Target, the DUF6900 domain-containing protein from Paraburkholderia: MNDERVELLLAIARRTLDIDTFESTGELDTDLHEVNIGDVVQALEAAYDAGLLVGYRIGRSECMESS

Starting nanobody, numbered sequentially along the chain: QVQLVESGGGLVQAGGSLRLSCAASGNTGSVVEIGWYRQTPGSQRELVATIFTWNGFIAGNTNYVDSVKGRFTISGDNAKNTVYLQMSSLKPEDTAVYYCNLDLVSRTSKDFESYWGQGTQVTVSS

This is the structural model for those sequences.
């Protein structure tokens, strides 16, 4: 999977949800996290905006040939 | 709305080091992608390095062009709202005007906004 995308998503999860890994161990004590709904909204909005900005940067470079 | 002030450029001998600074004002409460670009006369601006920040916090996701990997490091200081480009092992081919760039999505206009500094000259003599 794309490491750059996963790194960004993990950075957001660490900051907003205190989640340090997306790897499932199969153990409930490790894999289940207690999270605040407001923090989930924050995380999802940050991920959405980050994705928009990546696309914007890429599209800006390609748009230099023609509009 | 957002203003970027670059500093730290100059003349340095090959093998030397410089640290560029980009201080941003007016950015709050959103995900921002900050980057360093460089340009030589007659060429397009080349991406050098990017870093995401979020609410003034460095998110830690960095990207580098291959020609600078291992020599340049992008970092930030959340307290000062400033991003740095540490350049080491400089080569004459690194000579360029270096620009700081900041991209965001405006919550009010819903448009993308891209801000650029005026640039700082880095000259690496052989």
């Amino acid at each position: 999977m794309n490491d750059e995308r996963v790194e960004l998503l993990l950075a957001i999860a660490r900051r907003t949800l205190d989640i340090d890994t997306f790897e499932s161990t199969g153990e409930l004590d490790t894999d289940l996290h207690e999270v605040n709904i407001g923090d989930v909204v924050q995380a999802l909005e940050a991920a959405y905006d980050a994705g928009l900005l990546v696309g914007y940067r890429i599209g800006r470079s390609e748009c230099m040939e023609s509009s | 709305q957002v203003q970027l002030v670059e500093s730290g450029g100059g003349l340095v001998q090959a093998g030397g080091s410089l640290r560029l600074s980009c201080a941003a004002s007016g950015n709050t409460g959103s995900v921002v992608e900050i980057g360093w670009y460089r340009q030589t006369p007659g060429s397009q601006r080349e991406l050098v390095a990017t870093i995401f920040t979020w609410n003034g916090f460095i998110a830690g996701n960095t990207n580098y062009v291959d020609s600078v990997k291992g020599r340049f490091t992008i970092s930030g200081d959340n307290a000062k709202n400033t991003v740095y480009l540490q350049m080491s092992s400089l080569k004459p081919e690194d000579t360029a005007v270096y620009y700081c760039n900041l991209d965001l999505v405006s919550r009010t206009s819903k448009d993308f906004e891209s801000y650029w500094g005026q640039g700082t000259q880095v000259t690496v003599s052989s």

All structures and binding effects described here are computed predictions, not experimental measurements.

## Mutant 1

What does E33→F + A59→F do to the starting nanobody?

Prediction: The modelled interaction gets weaker. In CDR1, the binder's E33 forms a salt bridge with target R57, while A59 in CDR2 only grazes target A11. Phenylalanine cannot supply that charge pairing, a plausible cost, but the mutant cannot be placed reliably on the target. The starting design remains the running best.

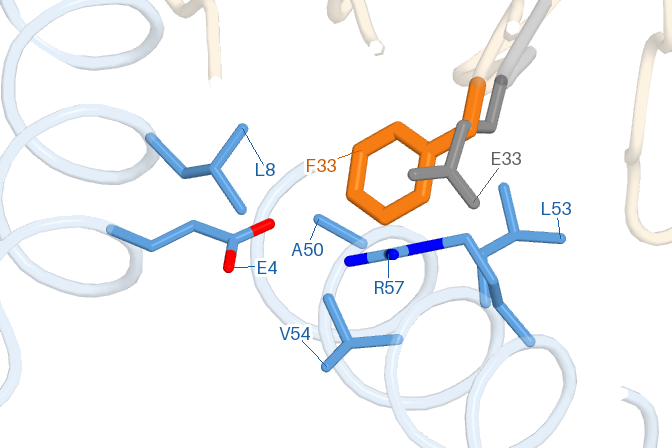
E33→F, with the old side chain in gray, the new one in orange, and target residues including L53, V54 and R57 in blue. Here and below, any dashes link polar atoms that lie close in one sampled model; a bond that most other predictions lack is treated as absent in the text.

## Mutant 2

How does E33→M + R107→D fare?

Prediction: Binding is predicted to be weaker, so neither replacement is kept. Methionine removes the charge facing target R57, and aspartate in CDR3 puts an acid where R107 pairs with target D49. Lost attraction and new repulsion could both matter, though there is no dependable structure to check.

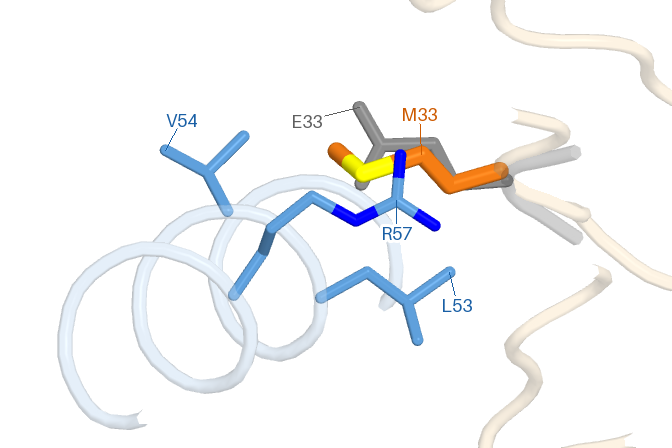
E33→M beside target L53, V54 and R57.

## Mutant 3

What follows from L104→K + S109→R in CDR3?

Prediction: The modelled interaction gets stronger. S109 has no lasting contact, whereas R109 lies against target Y48 and forms a salt bridge with target D49. The binder's V105 also gains contact with D49. Position 104 only brushes target L53 either way. Arginine's reach and charge offer the likelier explanation, although the replacements are not tested separately. Both enter the running best.

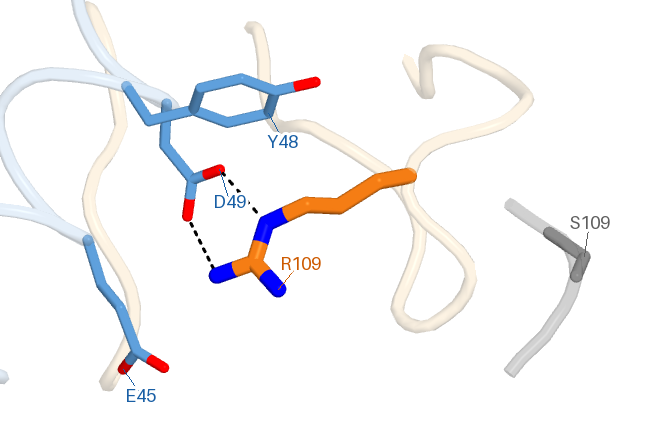
S109→R near target E45, Y48 and D49, with the old binder laid onto the new pose.

## Mutant 4

What is the effect of F57→K + F112→V?

Prediction: Predicted binding is stronger, and both replacements are carried forward. In CDR2, position 57 has no steady partner in either design. In CDR3, the smaller V112 keeps target L53 and Y56 but gives up L52. Elsewhere, binder V31 gains target L53 and binder W116 gains target R60, while binder W54 leaves target A46. The interface may settle differently, but these contacts do not clearly explain the gain.

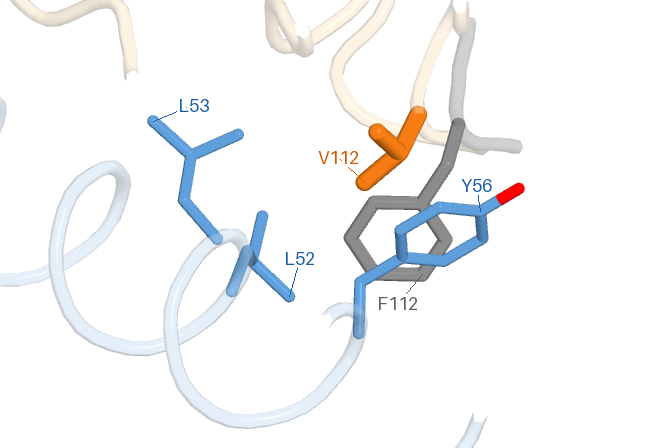
F112→V beside target L52, L53 and Y56.

## Mutant 5

How does E33→I + F52→A compare with the running best?

Prediction: The modelled interaction gets much weaker. I33 touches target L53 and V54 and avoids the like charge of target E4, but loses the R57 salt bridge. In CDR2, F52 covers a hydrophobic patch of target L8, A50, L53 and V54, whereas alanine scarcely reaches L8. These losses probably outweigh a new backbone hydrogen bond from binder I58 to target R15. The pair is dropped.

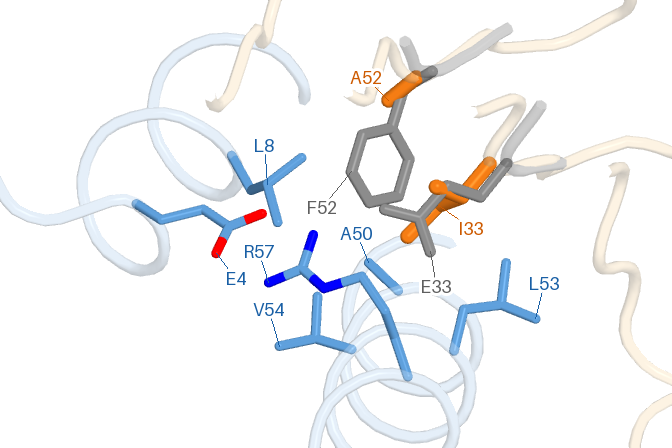
E33→I + F52→A among target E4, L8, A50, L53, V54 and R57.

## Mutant 6

What happens with F52→I + D103→Y?

Prediction: Predicted binding is far weaker, leaving the running best unchanged. Of the target's hydrophobic patch, I52 retains only L8. In CDR3, Y103 still rests on target Y56 and can hydrogen-bond to target R60, but aspartate's salt bridge to R60 is gone. Isoleucine may lack the ring's breadth, and a neutral hydrogen bond may be a poor substitute for a charge pair.

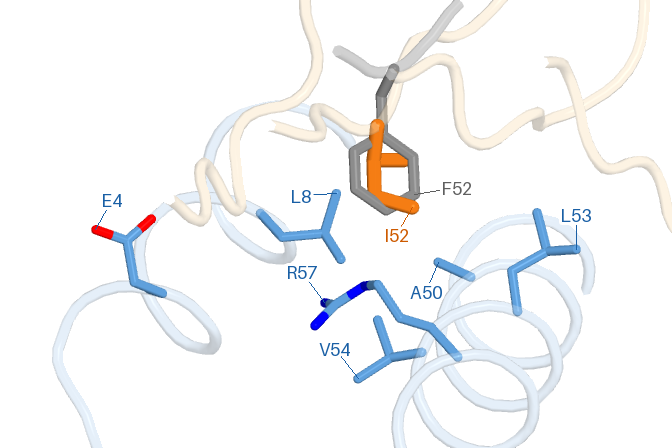
F52→I facing target L8, A50, L53 and V54.

## Mutant 7

What does K104→Y + V105→L change?

Prediction: The modelled interaction gets weaker, and the mutant is set aside. Position 104 stays at the fringe of target L53. V105 sits against target D49, L52 and L53, but leucine keeps only L52. Binder V31 also loses L53, although T50 and W54 gain contacts. The longer side chain may fit this site less well.

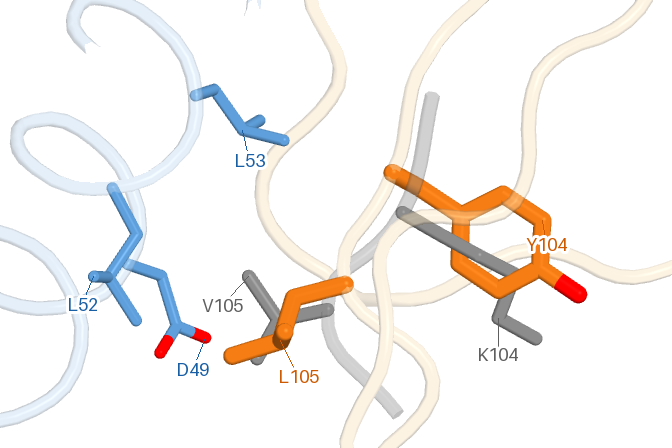
K104→Y + V105→L near target D49, L52 and L53.

## Mutant 8

Where does D103→W + R109→H lead?

Prediction: Binding is predicted to be much weaker. The running best pairs D103 with target R60 and R109 with target D49. Tryptophan is uncharged, and histidine is shorter than arginine and mostly neutral, so both salt bridges are probably lost. No trustworthy arrangement emerges, and neither replacement stays.

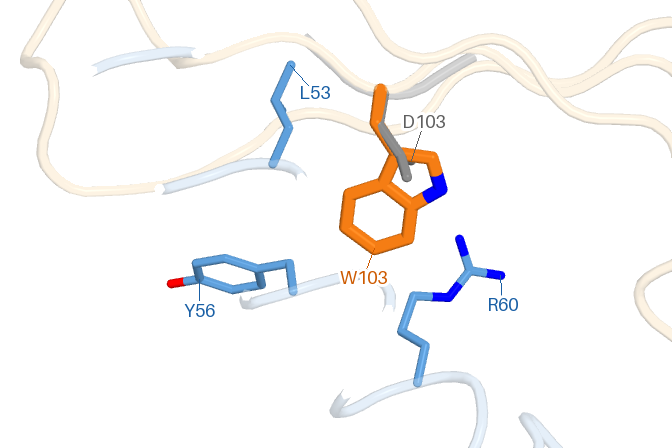
D103→W beside target L53, Y56 and R60.

## Mutant 9

How does the binder respond to N101→W + V105→W in CDR3?

Prediction: The modelled interaction gets far weaker, so the running best stands. N101 hydrogen-bonds to target R60, and V105 fits against target D49, L52 and L53. Bulky indole rings may crowd both sites, though the mutant's placement is too uncertain to show this.

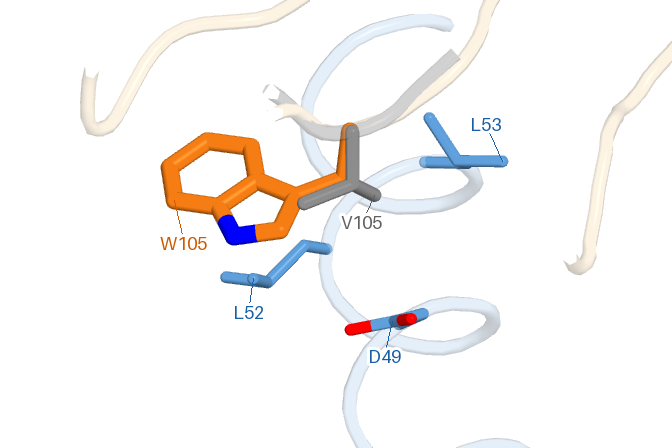
V105→W beside target D49, L52 and L53.

## Mutant 10

What comes of E33→Y + R109→W?

Prediction: Predicted binding is much weaker, and the pair is discarded. Aromatic rings take the place of the charged partners of target R57 and D49. The new contacts cannot be assigned with confidence, but extra ring surface apparently fails to make up for those salt bridges.

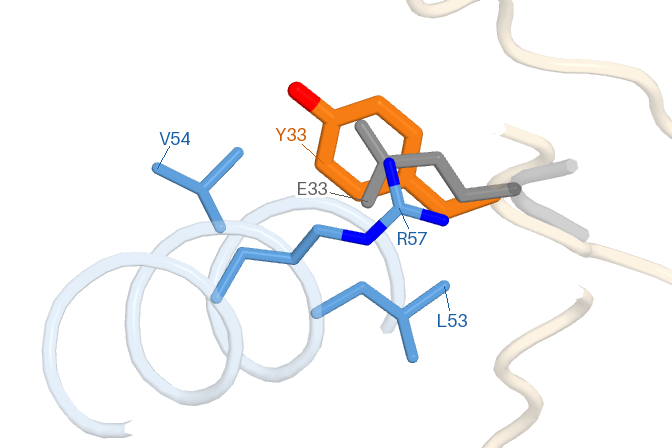
E33→Y near target L53, V54 and R57.

## Mutant 11

What is expected of D103→S + V105→I?

Prediction: The modelled interaction gets much weaker. I105 preserves valine's contacts with target D49, L52 and L53, whereas S103 only skims target L53, Y56 and R60, with no salt bridge. Binder V31, E33 and W116 also lose packing. The contacts point toward position 103, without isolating it. Neither replacement is kept.

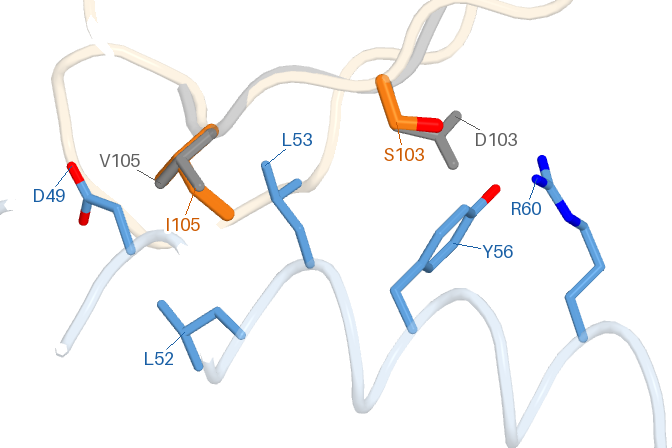
D103→S + V105→I among target D49, L52, L53, Y56 and R60.

## Mutant 12

How does E33→I + F52→S perform?

Prediction: Binding is predicted to be far weaker, and the running best is retained. Isoleucine cannot pair with the charge of target R57, and small, polar serine seems ill suited to target L8, A50, L53 and V54. This reasoning rests on the old contacts, since the mutant has no reliable bound structure.

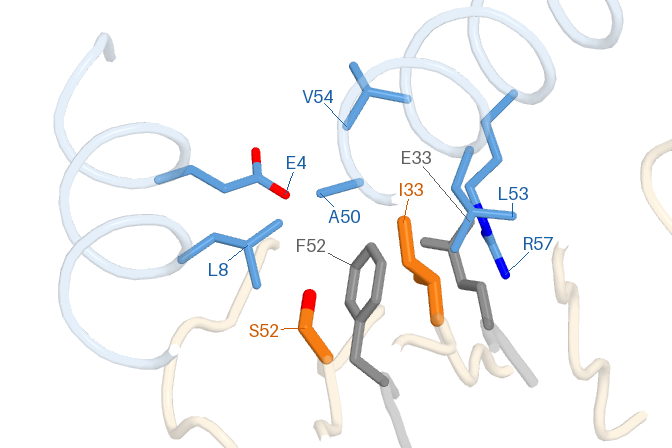
E33→I + F52→S with target E4, L8, A50, L53, V54 and R57.

## Mutant 13

What results from E33→I + F52→V?

Prediction: The modelled interaction gets much weaker. I33 touches only target L53 and V52 only target L8, and new contacts from binder W54 and I58 do not compensate. Alanine, serine and valine at 52 all fare poorly alongside I33, so the cost of losing the ring cannot be separated from that of losing the charge. This pair is also dropped.

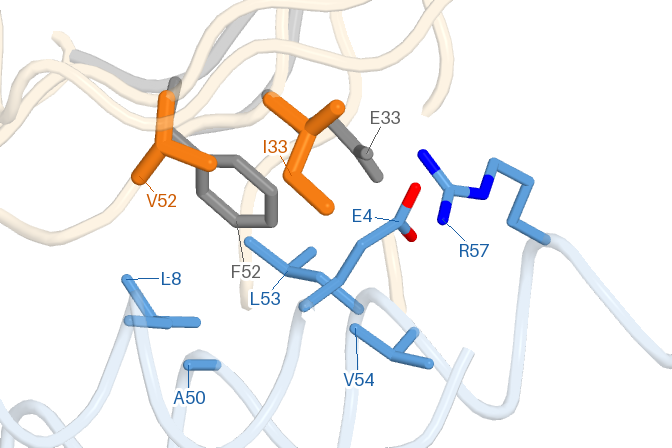
E33→I + F52→V with target E4, L8, A50, L53, V54 and R57.

## Mutant 14

What does W54→I + N55→Y do in CDR2?

Prediction: Predicted binding is stronger. W54 lies against target L8, I12 and R15; isoleucine trades L8 for A11 and adds a backbone hydrogen bond to R15. N55 has no stable partner, but tyrosine reaches target T16, Q42 and A46 and hydrogen-bonds to the Q42 backbone. Some contacts elsewhere lapse, while binder S30 gains a hydrogen bond to target D49, and the binder's K57 backbone gains one to R15. A smaller residue beside a larger one may let the loop sit more snugly. Both join the running best.

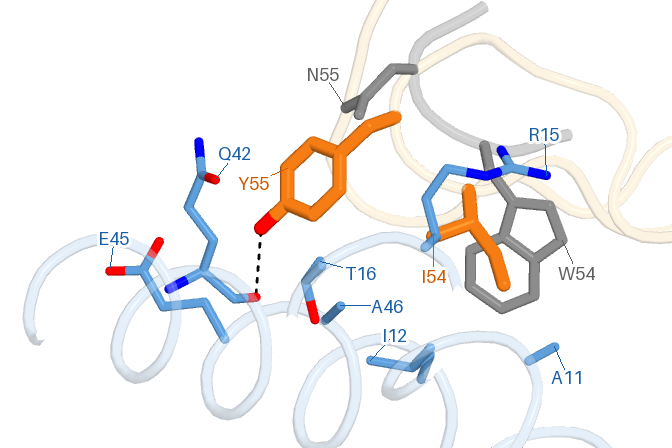
W54→I + N55→Y among target A11, I12, R15, T16, Q42 and A46.

## Mutant 15

What follows from V32→T + K104→L?

Prediction: The modelled interaction is about the same, and the running best keeps V32 and K104. Position 32 in CDR1 and position 104 in CDR3 only graze target L53, before and after. Restoring leucine without evident cost fits the idea that R109 matters more in mutant 3, though T32 could mask an effect.

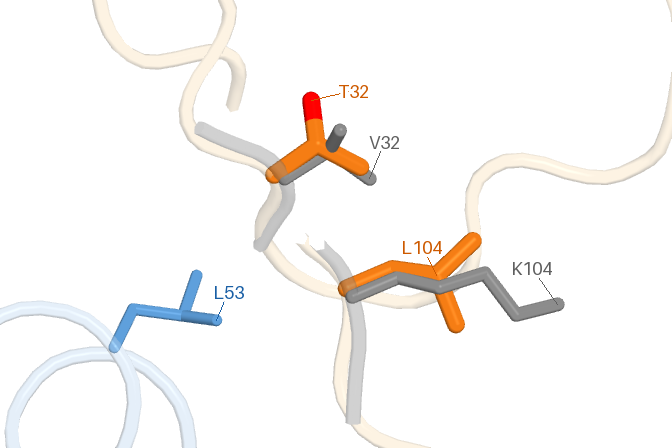
V32→T + K104→L beside target L53.

## Mutant 16

How does I58→L + S114→N turn out?

Prediction: Binding is predicted to be weaker, so neither is adopted. In CDR2, position 58 keeps its backbone hydrogen bond to target R15. In CDR3, N114 still rests on target Y56 but hydrogen-bonds to it, where serine bonds to target R60. The R60 bond may be the more useful one.

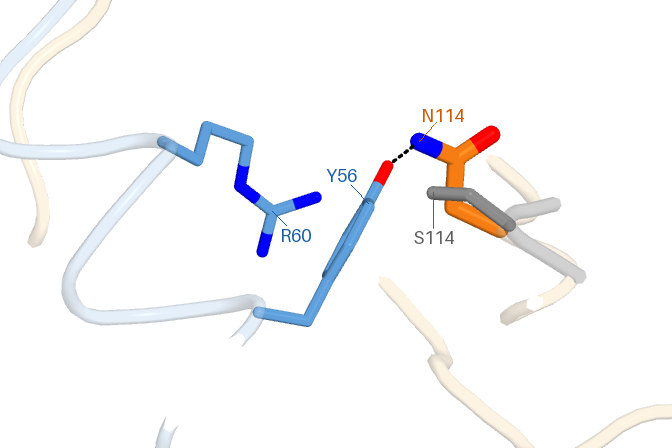
S114→N near target Y56 and R60.

## Mutant 17

What is the effect of Y55→W + D103→P?

Prediction: The modelled interaction gets far weaker. W55 holds on to target Q42 but loses T16 and A46. P103 touches target L53, giving up Y56 and the R60 salt bridge, and may also distort CDR3. Binder Y37 loses its hydrogen bond to R60 as well. New salt bridges from binder R107 to target E45 and D49 apparently cannot offset all this, and the mutant is dropped.

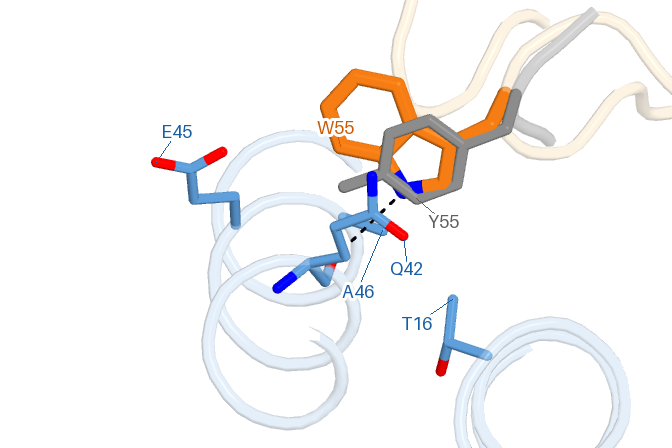
Y55→W beside target T16, Q42, E45 and A46.

## What the predictions favor

The best design overall is mutant 14, carrying W54→I + N55→Y + F57→K + L104→K + S109→R + F112→V. Its predicted binding is much stronger than that of the starting nanobody, and its interface is modelled with moderate confidence.

Final sequence: QVQLVESGGGLVQAGGSLRLSCAASGNTGSVVEIGWYRQTPGSQRELVATIFTIYGKIAGNTNYVDSVKGRFTISGDNAKNTVYLQMSSLKPEDTAVYYCNLDKVSRTRKDVESYWGQGTQVTVSS

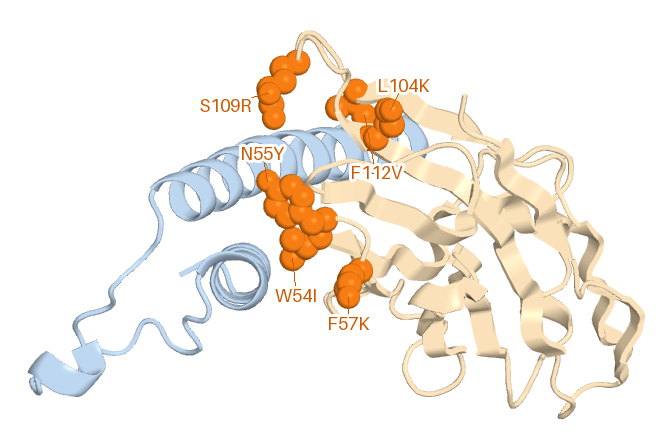
The final complex, with the target in pale blue, the binder in pale orange and the side chains that differ from the start as orange spheres.

Because replacements come in pairs, the needs of each position are inferences. The predictions favor complementary charges along the target's helices: binder E33 against target R57, D103 against target R60, and R109 against target D49. Hydrogen bonds from binder Y37, N101 and S114 further surround R60.

Between these charges, the favored binder has an aromatic F52 on target L8 and V54, and compact hydrophobic residues at 31, 105 and 112 around target L53. In CDR2, I54 with Y55 extends the packing from target A11 and R15 across to Q42 and A46. Binder positions 32 and 104 appear more tolerant.

The predictions argue against removing the acids at binder positions 33 and 103, shrinking F52, putting leucine or tryptophan at 105, and exchanging the polar partners of target R57, R60 and D49 for bulky rings.